# Reading a minibinder's interface with a nucleotide pyrophosphohydrolase

The target is a bacterial nucleotide pyrophosphohydrolase, possibly a single domain of it, and the binder is a 93-residue minibinder.

Target sequence: MMNSIQRKVDRFTTVHELQVSAVVSLLDLVSEVGELCKEYLVETNYGRKENSGKSIRIDNEMGDVVYSLAVVGNCLGVDFEHCLDLALDKYEQRLSAGGHPGSNQVD

Starting design: SVSEEEAKALVEAALEAGKDPDEVLAVVGLGAAVKAALIDAAKANGEEALEEKEELRGDLAFLQVFVDESDELSKGDKIVMRRIIRRYSRYLD

Here is the predicted structure of the unmutated complex.
């Protein structure tokens, strides 16, 4: 738990005795992402208008997602920045491999 | 549809079969999330997802009994799971 967001959430869950198992934390994260999606759909009338993403409802649901993800990260003992670096490295490799469509050069 | 009595029987059968409580919770919980998403998608298209609502009702009845009767779930686990169940219950008529 090296990331500041993860430390803040860990402190909160410890003080308030809200520690959960990894499985429950994952289910909670799924539920919170669903709420964020629902809030976005409601505010855009199910895709019929644009949403700036700056409403107080979106902020609240985003905060819930960040909280839940940090709980998951803390339960699993992972560091967000390290995990993100691994993912970005992976994506970069895929983009580099796919960035040469139609190349007929042979070595 | 699933009554409380049916949900209790299903929970007891799963635990009696020696299934890992965490696996049971994950499978049923993710199933509920999928059905909630399908109900949302149908609503966006102006449609009713009646079969999905009935299946969600069964999942939530199962989860409610599982959470209420579990000796292995912590206080925090039960609080969070009950919140999740309440959220998905809003998809039912």
């Amino acid at each position: 738990m090296m990331n500041s967001i993860q430390r803040k959430v860990d402190r909160f869950t410890t003080v308030h005795e809200l520690q959960v198992s990894a499985v429950v934390s994952l289910l909670d994260l799924v539920s919170e992402v669903g709420e964020l999606c629902k809030e976005y759909l409601v505010e855009t009338n199910y895709g019929r208008k644009e949403n700036s993403g700056k409403s107080i409802r979106i902020d609240n649901e985003m905060g819930d997602v960040v909280y839940s993800l940090a709980v998951v990260g803390n339960c699993l003992g992972v560091d967000f920045e390290h995990c993100l670096d691994l993912a970005l490295d992976k994506y970069e490799q895929r983009l580099s491999a796919g960035g040469h469509p139609g190349s007929n050069q042979v070595d | 549809s699933v009554s409380e009595e049916e949900a209790k029987a299903l929970v007891e059968a799963a635990l009696e079969a020696g299934k890992d409580p965490d696996e049971v919770l994950a499978v049923v919980g993710l199933g509920a999330a999928v059905k909630a998403a399908l109900i949302d998608a149908a609503k966006a298209n102006g449609e009713e997802a009646l079969e999905e609502k009935e299946e969600l009702r069964g999942d939530l009845a199962f989860l409610q009994v599982f959470v209420d009767e579990s000796d292995e779930l912590s206080k925090g686990d039960k609080i969070v799971m009950r919140r999740i169940i309440r959220r998905y219950s809003r998809y039912l008529d």

Every structure and binding effect here is predicted by computer, not measured at the bench.

The binder meets the target with its second and fourth helices. From helix 2, Asp22, Leu25 and Leu30 cover target Val23 and Leu27, while Lys43 rests on target Tyr46. On helix 4, Asp77 hydrogen-bonds to target Ser21, and Val80, Met81 and Ile84 lie around target Val24, Leu27 and Asp28. Further along, the binder's Arg83, Arg87 and Tyr88 meet a polar stretch formed by target Asp28, Ser31, Glu32 and Glu35.

Each trial mutates the baseline, the best design so far, and is compared with it.

## Trial 1: Y88L

What happens when binder Tyr88 becomes leucine?

Result: Predicted affinity is lower. The tyrosine lies against target Ser31, and with leucine the model cannot place the binder reliably. The ring may provide reach that leucine lacks.

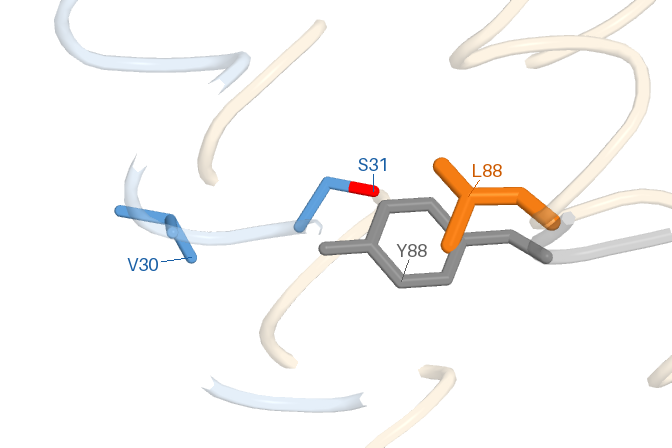
Y88L beside target Val30 and Ser31, with the old side chain gray, the new one orange and target residues blue. The close-ups each come from a single predicted structure, whose polar contacts are dashed; only those that persist from model to model count as bonds in the text.

## Trial 2: A33M

How does methionine compare with binder Ala33?

Result: Computed binding is about the same, so alanine stays. Alanine only grazes target Val30, whereas methionine packs against both Val30 and Leu27. However, binder Leu25 loses contact with target Val23 and Leu27, which may cancel the gain.

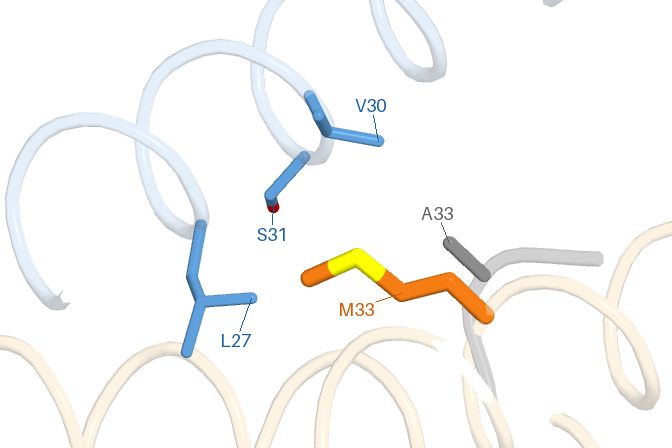
A33M with target Leu27, Val30 and Ser31.

## Trial 3: R87W

What does tryptophan do in place of binder Arg87?

Result: Predicted affinity hardly moves, and arginine stays. Tryptophan keeps the packing on target Glu35 but gives up the hydrogen bond to Ser31 and the salt bridge with Glu32. Those polar links seem dispensable, perhaps because water competes for them.

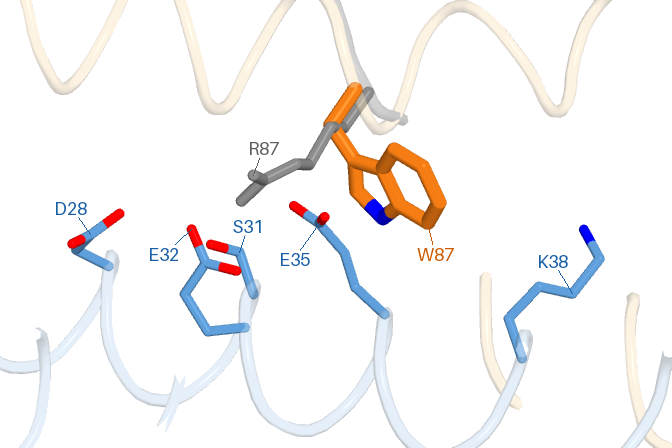
R87W with target Asp28, Ser31, Glu32, Glu35 and Lys38.

## Trial 4: L25F

Binder Leu25 becomes phenylalanine: which way does the prediction go?

Result: The mutant is less likely to bind, by the model. Leucine sits on target Val23 and Leu27, while the phenylalanine version has no dependable bound position. Both side chains are hydrophobic, so shape may be the difficulty.

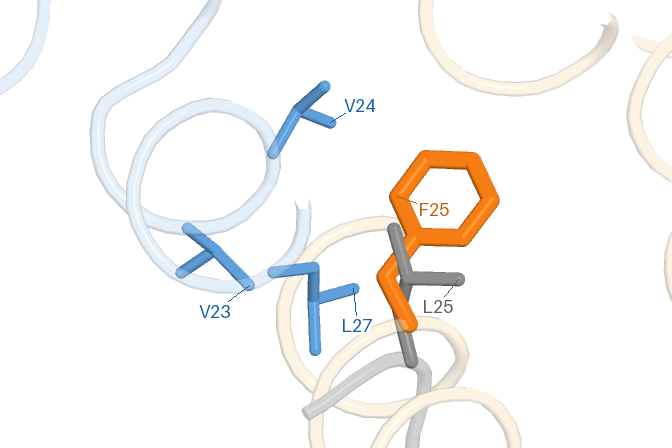
L25F with target Val23, Val24 and Leu27.

## Trial 5: L25H

And what about histidine at the same binder position?

Result: Computed binding goes down. Leucine's packing on target Val23 and Leu27 again gives way to an uncertain complex. With a polar and a nonpolar ring both faring worse, the site appears to prefer a branched aliphatic chain.

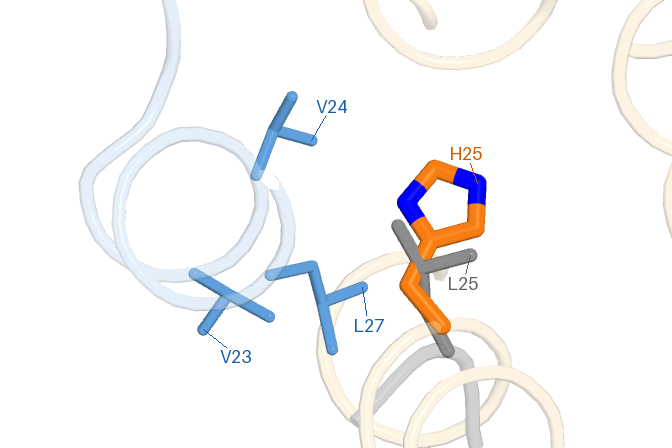
L25H with target Val23, Val24 and Leu27.

## Trial 6: I84R

What follows from replacing binder Ile84 with arginine?

Result: The mutation is predicted to impair binding. Isoleucine packs on target Leu27, Asp28 and Ser31, and with arginine no trustworthy arrangement emerges. Although acidic residues are nearby, a charge probably sits poorly where the binder covers Leu27.

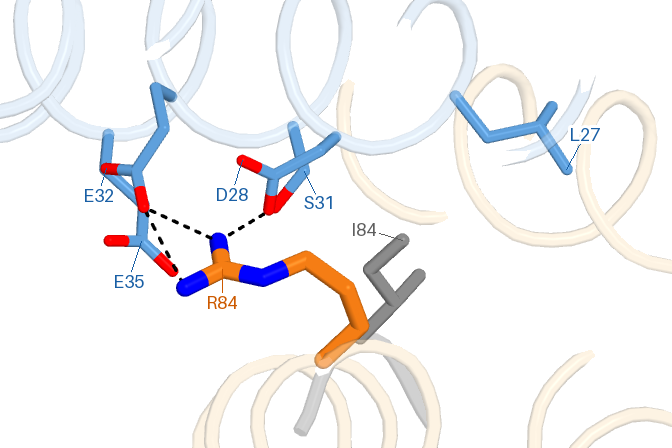
I84R with target Leu27, Asp28, Ser31, Glu32 and Glu35.

## Trial 7: D77Y

How does the design respond to tyrosine at binder Asp77?

Result: Predicted affinity falls. Aspartate hydrogen-bonds to the backbone and side chain of target Ser21 and rests on Val24. With tyrosine the binder's placement is in doubt, plausibly because a long ring cannot reproduce that close polar fit.

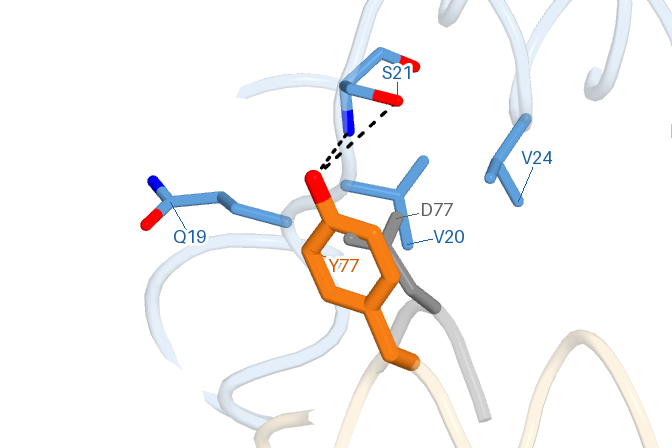
D77Y with target Gln19, Val20, Ser21 and Val24.

## Trial 8: D40L

What if binder Asp40 becomes leucine?

Result: Computed binding goes up, and D40L joins the baseline. Aspartate only brushes target Lys38 and Tyr46, whereas leucine packs on Lys38 and Leu41. A lysine has a long hydrocarbon stem, which likely forms a nonpolar surface here with Leu41.

Elsewhere, binder Ile79 meets target Leu18 and binder Tyr91 hydrogen-bonds to target Glu35, while binder Leu25 leaves target Val23 and Leu27. The benefit may therefore extend beyond the mutated site.

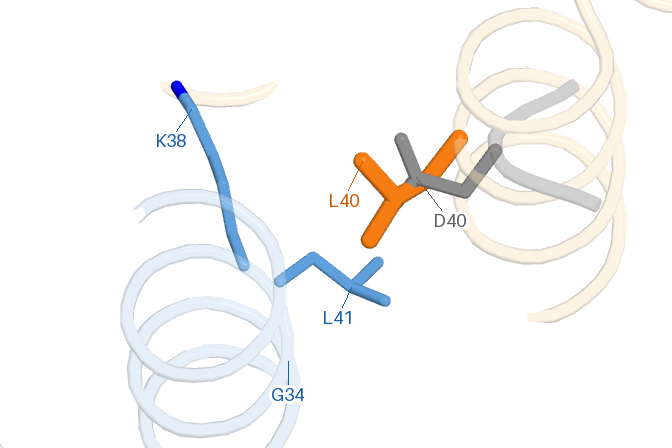
D40L with target Gly34, Lys38 and Leu41.

## Trial 9: V80N

How does asparagine fare at binder Val80?

Result: By the model, this design is less likely to bind. Valine packs on target Val20, Val24 and Asp28, which asparagine merely skims. Binder Asp77 picks up target Val20, but binder Ile79 loses target Leu18. A polar amide is probably a poor partner for the target's valines.

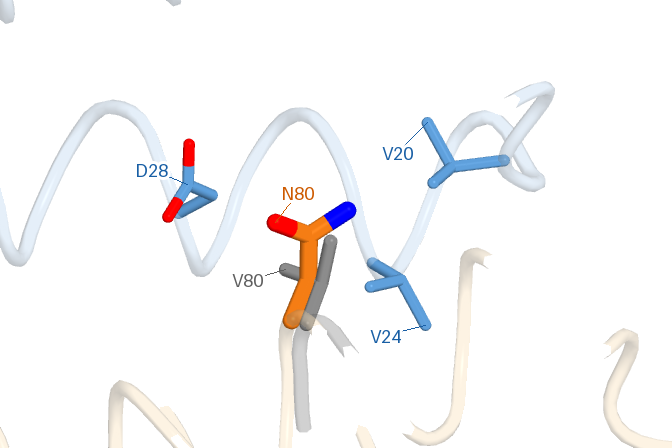
V80N with target Val20, Val24 and Asp28.

## Trial 10: L40K

What does lysine do at binder position 40?

Result: Predicted affinity is far lower. Leucine's fit against target Lys38 and Leu41 is replaced by a complex the model cannot settle. Leucine outperforms both charged residues seen here, suggesting a hydrophobic site, and lysine may also repel Lys38.

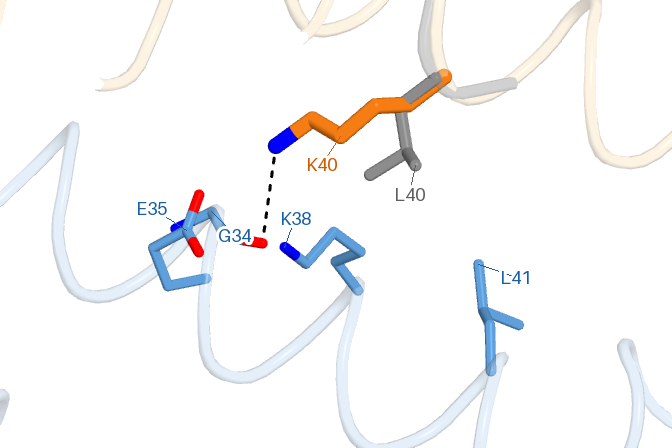
L40K with target Gly34, Glu35, Lys38 and Leu41.

## Trial 11: I84W

Suppose binder Ile84 becomes tryptophan: what then?

Result: Computed binding holds level, and isoleucine stays. Tryptophan packs on target Leu27 and hydrogen-bonds to its backbone, but loses Asp28 and Ser31. Binder Arg87 gains a salt bridge with target Asp28, while binder Arg90 approaches the like charge of target Lys38. Alongside I84R, this suggests that the position tolerates bulk better than positive charge.

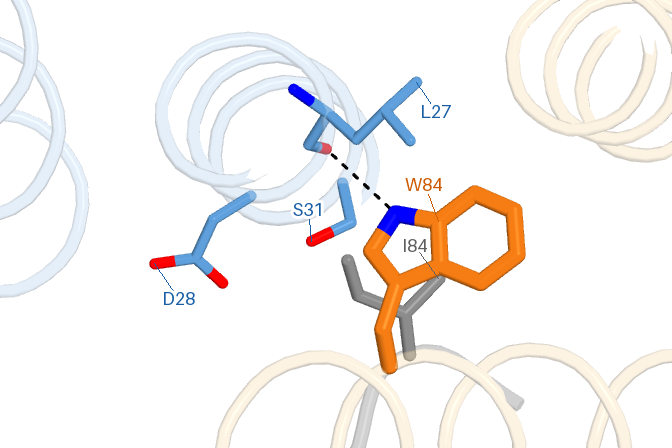
I84W with target Leu27, Asp28 and Ser31.

## Trial 12: D22E

What comes of lengthening binder Asp22 to glutamate?

Result: The model finds it about equally likely to bind, so aspartate stays. Either acid rests on target Val23, and the extra methylene adds no new partner.

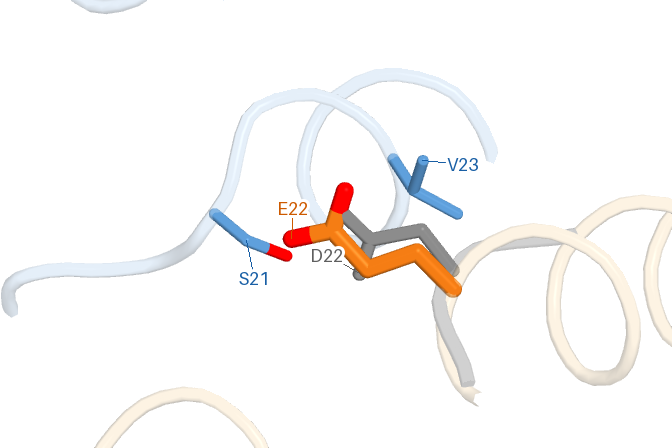
D22E with target Ser21 and Val23.

## Trial 13: G76N

What is the effect of asparagine at binder Gly76?

Result: The mutation is predicted to improve binding and is carried forward. Glycine scarcely contacts the target loop from Glu17 to Val20. Asparagine packs on Leu18 and hydrogen-bonds to the backbone of Glu17 and Gln19. Loops often leave backbone groups free, and an amide, able both to donate and to accept hydrogen bonds, likely suits them.

Binder Leu25 also regains target Val23 and Leu27, and binder Leu40 reaches target Cys37. Binder Ile79 and Val80 lose target Leu18 and Val20, respectively.

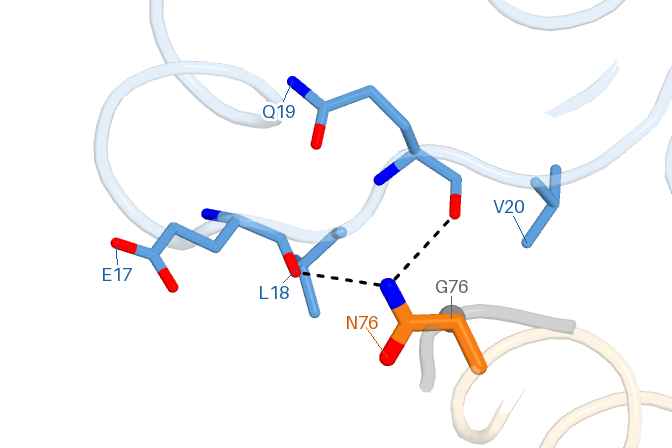
G76N with target Glu17, Leu18, Gln19 and Val20.

## Trial 14: L38K

Which way does lysine at binder Leu38 move the prediction?

Result: Predicted affinity is higher, and L38K enters the baseline. Neither side chain touches the target consistently, although binder Arg87 gains a salt bridge with target Asp28. The contacts give no direct explanation. An effect on the binder's own surface or overall charge is possible.

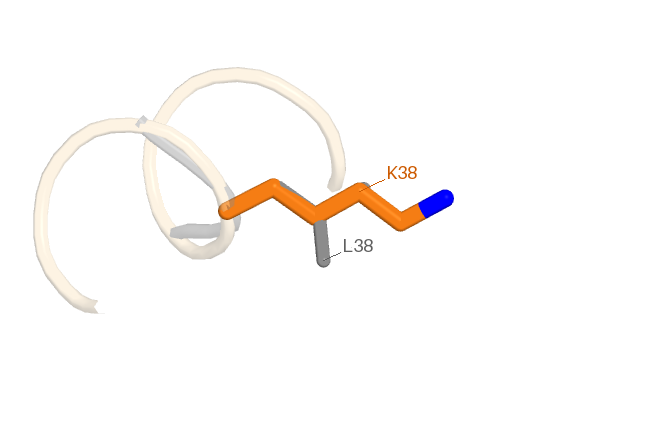
L38K, with no target residue close enough to be drawn.

## Trial 15: A26L

How does leucine compare with binder Ala26?

Result: The model rates this design more likely to bind, making it the new baseline. Alanine hardly reaches target Val23, while leucine packs on Val23 and Leu27, presumably filling spare room over the hydrophobic patch. The gain comes even though binder Arg87 loses its salt bridge with target Asp28 and its packing on Ser31.

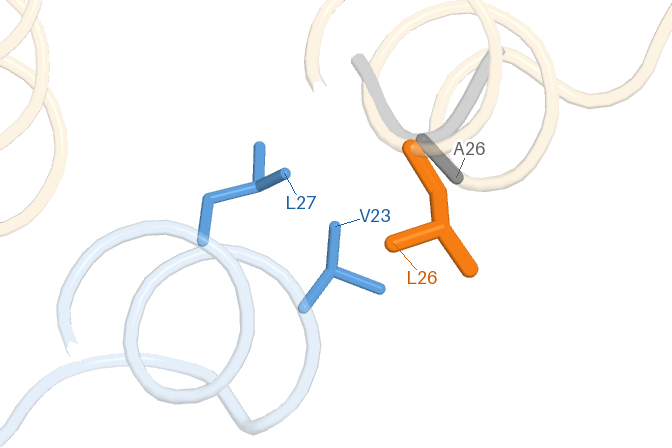
A26L with target Val23 and Leu27.

## Trial 16: L30D

What happens with aspartate at binder Leu30?

Result: Computed binding drops sharply. Leucine packs on target Leu27, which aspartate only grazes, so a charge beside this nonpolar patch is the likely cost. Binder Arg87 recovers its lost contacts with target Asp28 and Ser31, and binder Tyr91 shifts its hydrogen bond from target Glu35 to the backbone of Gly34, but these changes do not compensate.

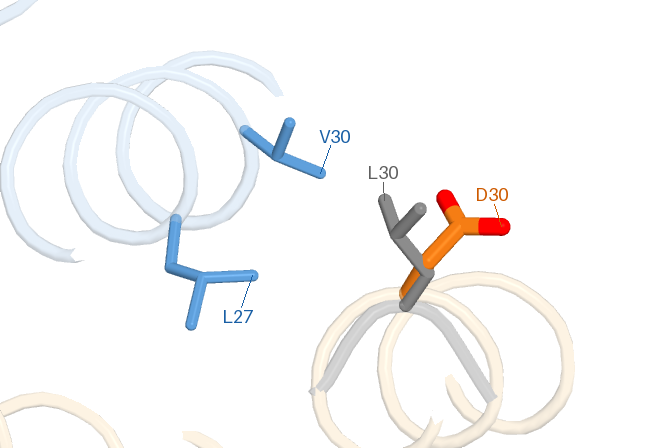
L30D with target Leu27 and Val30.

## Trial 17: D77V

And how does valine fare at binder Asp77?

Result: This mutant is much less likely to bind, by the model. Valine keeps the packing on target Val24 but cannot hydrogen-bond to Ser21. Binder Leu25 also loses target Val23 and Leu27, while binder Arg87 regains its links to target Asp28 and Ser31. Together with D77Y, this points to the aspartate's hydrogen bonds as an anchor.

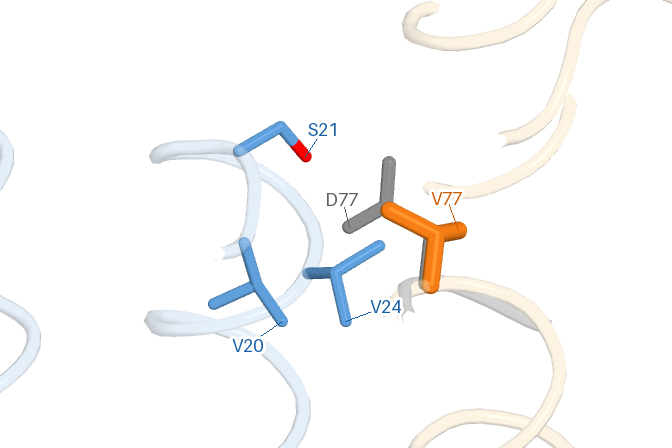
D77V with target Val20, Ser21 and Val24.

## Trial 18: R83K

What follows when binder Arg83 becomes lysine?

Result: Predicted affinity is essentially unchanged, and arginine stays. Arginine forms a salt bridge with target Asp28, and lysine pairs with both Asp28 and Glu32. Either positive side chain seems to serve.

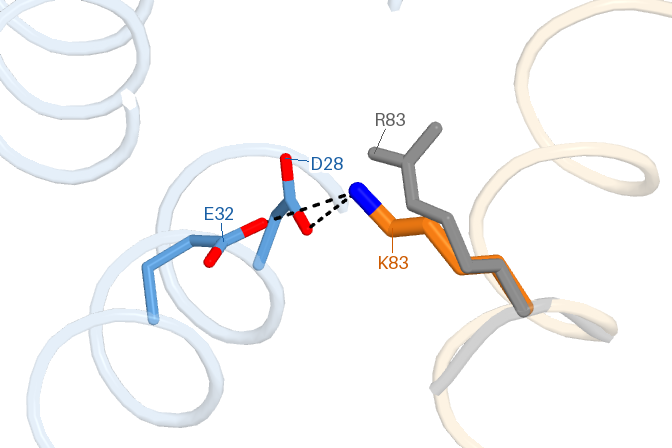
R83K with target Asp28 and Glu32.

## The final design

The best design is the baseline from trial 15, carrying A26L+L38K+D40L+G76N. Its predicted affinity is far higher than the starting design's, and its interface is modelled with confidence.

Final sequence: SVSEEEAKALVEAALEAGKDPDEVLLVVGLGAAVKAAKILAAKANGEEALEEKEELRGDLAFLQVFVDESDELSKNDKIVMRRIIRRYSRYLD

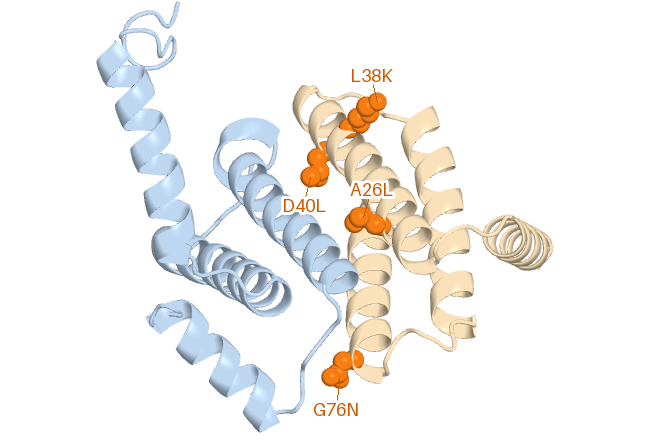
The whole final complex, with the target pale blue, the binder pale orange and the side chains that differ from the start as orange spheres.

## What this target wants from a binder

The predictions favor aliphatic side chains over target Val23, Val24 and Leu27: leucines at binder positions 25, 26 and 30, with Val80, Met81 and Ile84 alongside, though tryptophan is tolerated at 84. Binder Leu40 covers another patch, at target Lys38 and Leu41.

At the target's loop they favor short polar side chains, with binder Asn76 bonding to the backbone of target Glu17 and Gln19, and binder Asp77 to target Ser21. Near the target's acidic residues there is more latitude: binder position 83 takes arginine or lysine, and 87 arginine or tryptophan. Away from the interface, lysine is preferred to leucine at binder position 38, for unclear reasons.

On the binder, the predictions weigh against rings at 25, charges at 30, 40 and 84 of the kinds tried, asparagine at 80, leucine in place of Tyr88, and giving up the hydrogen bonds of Asp77.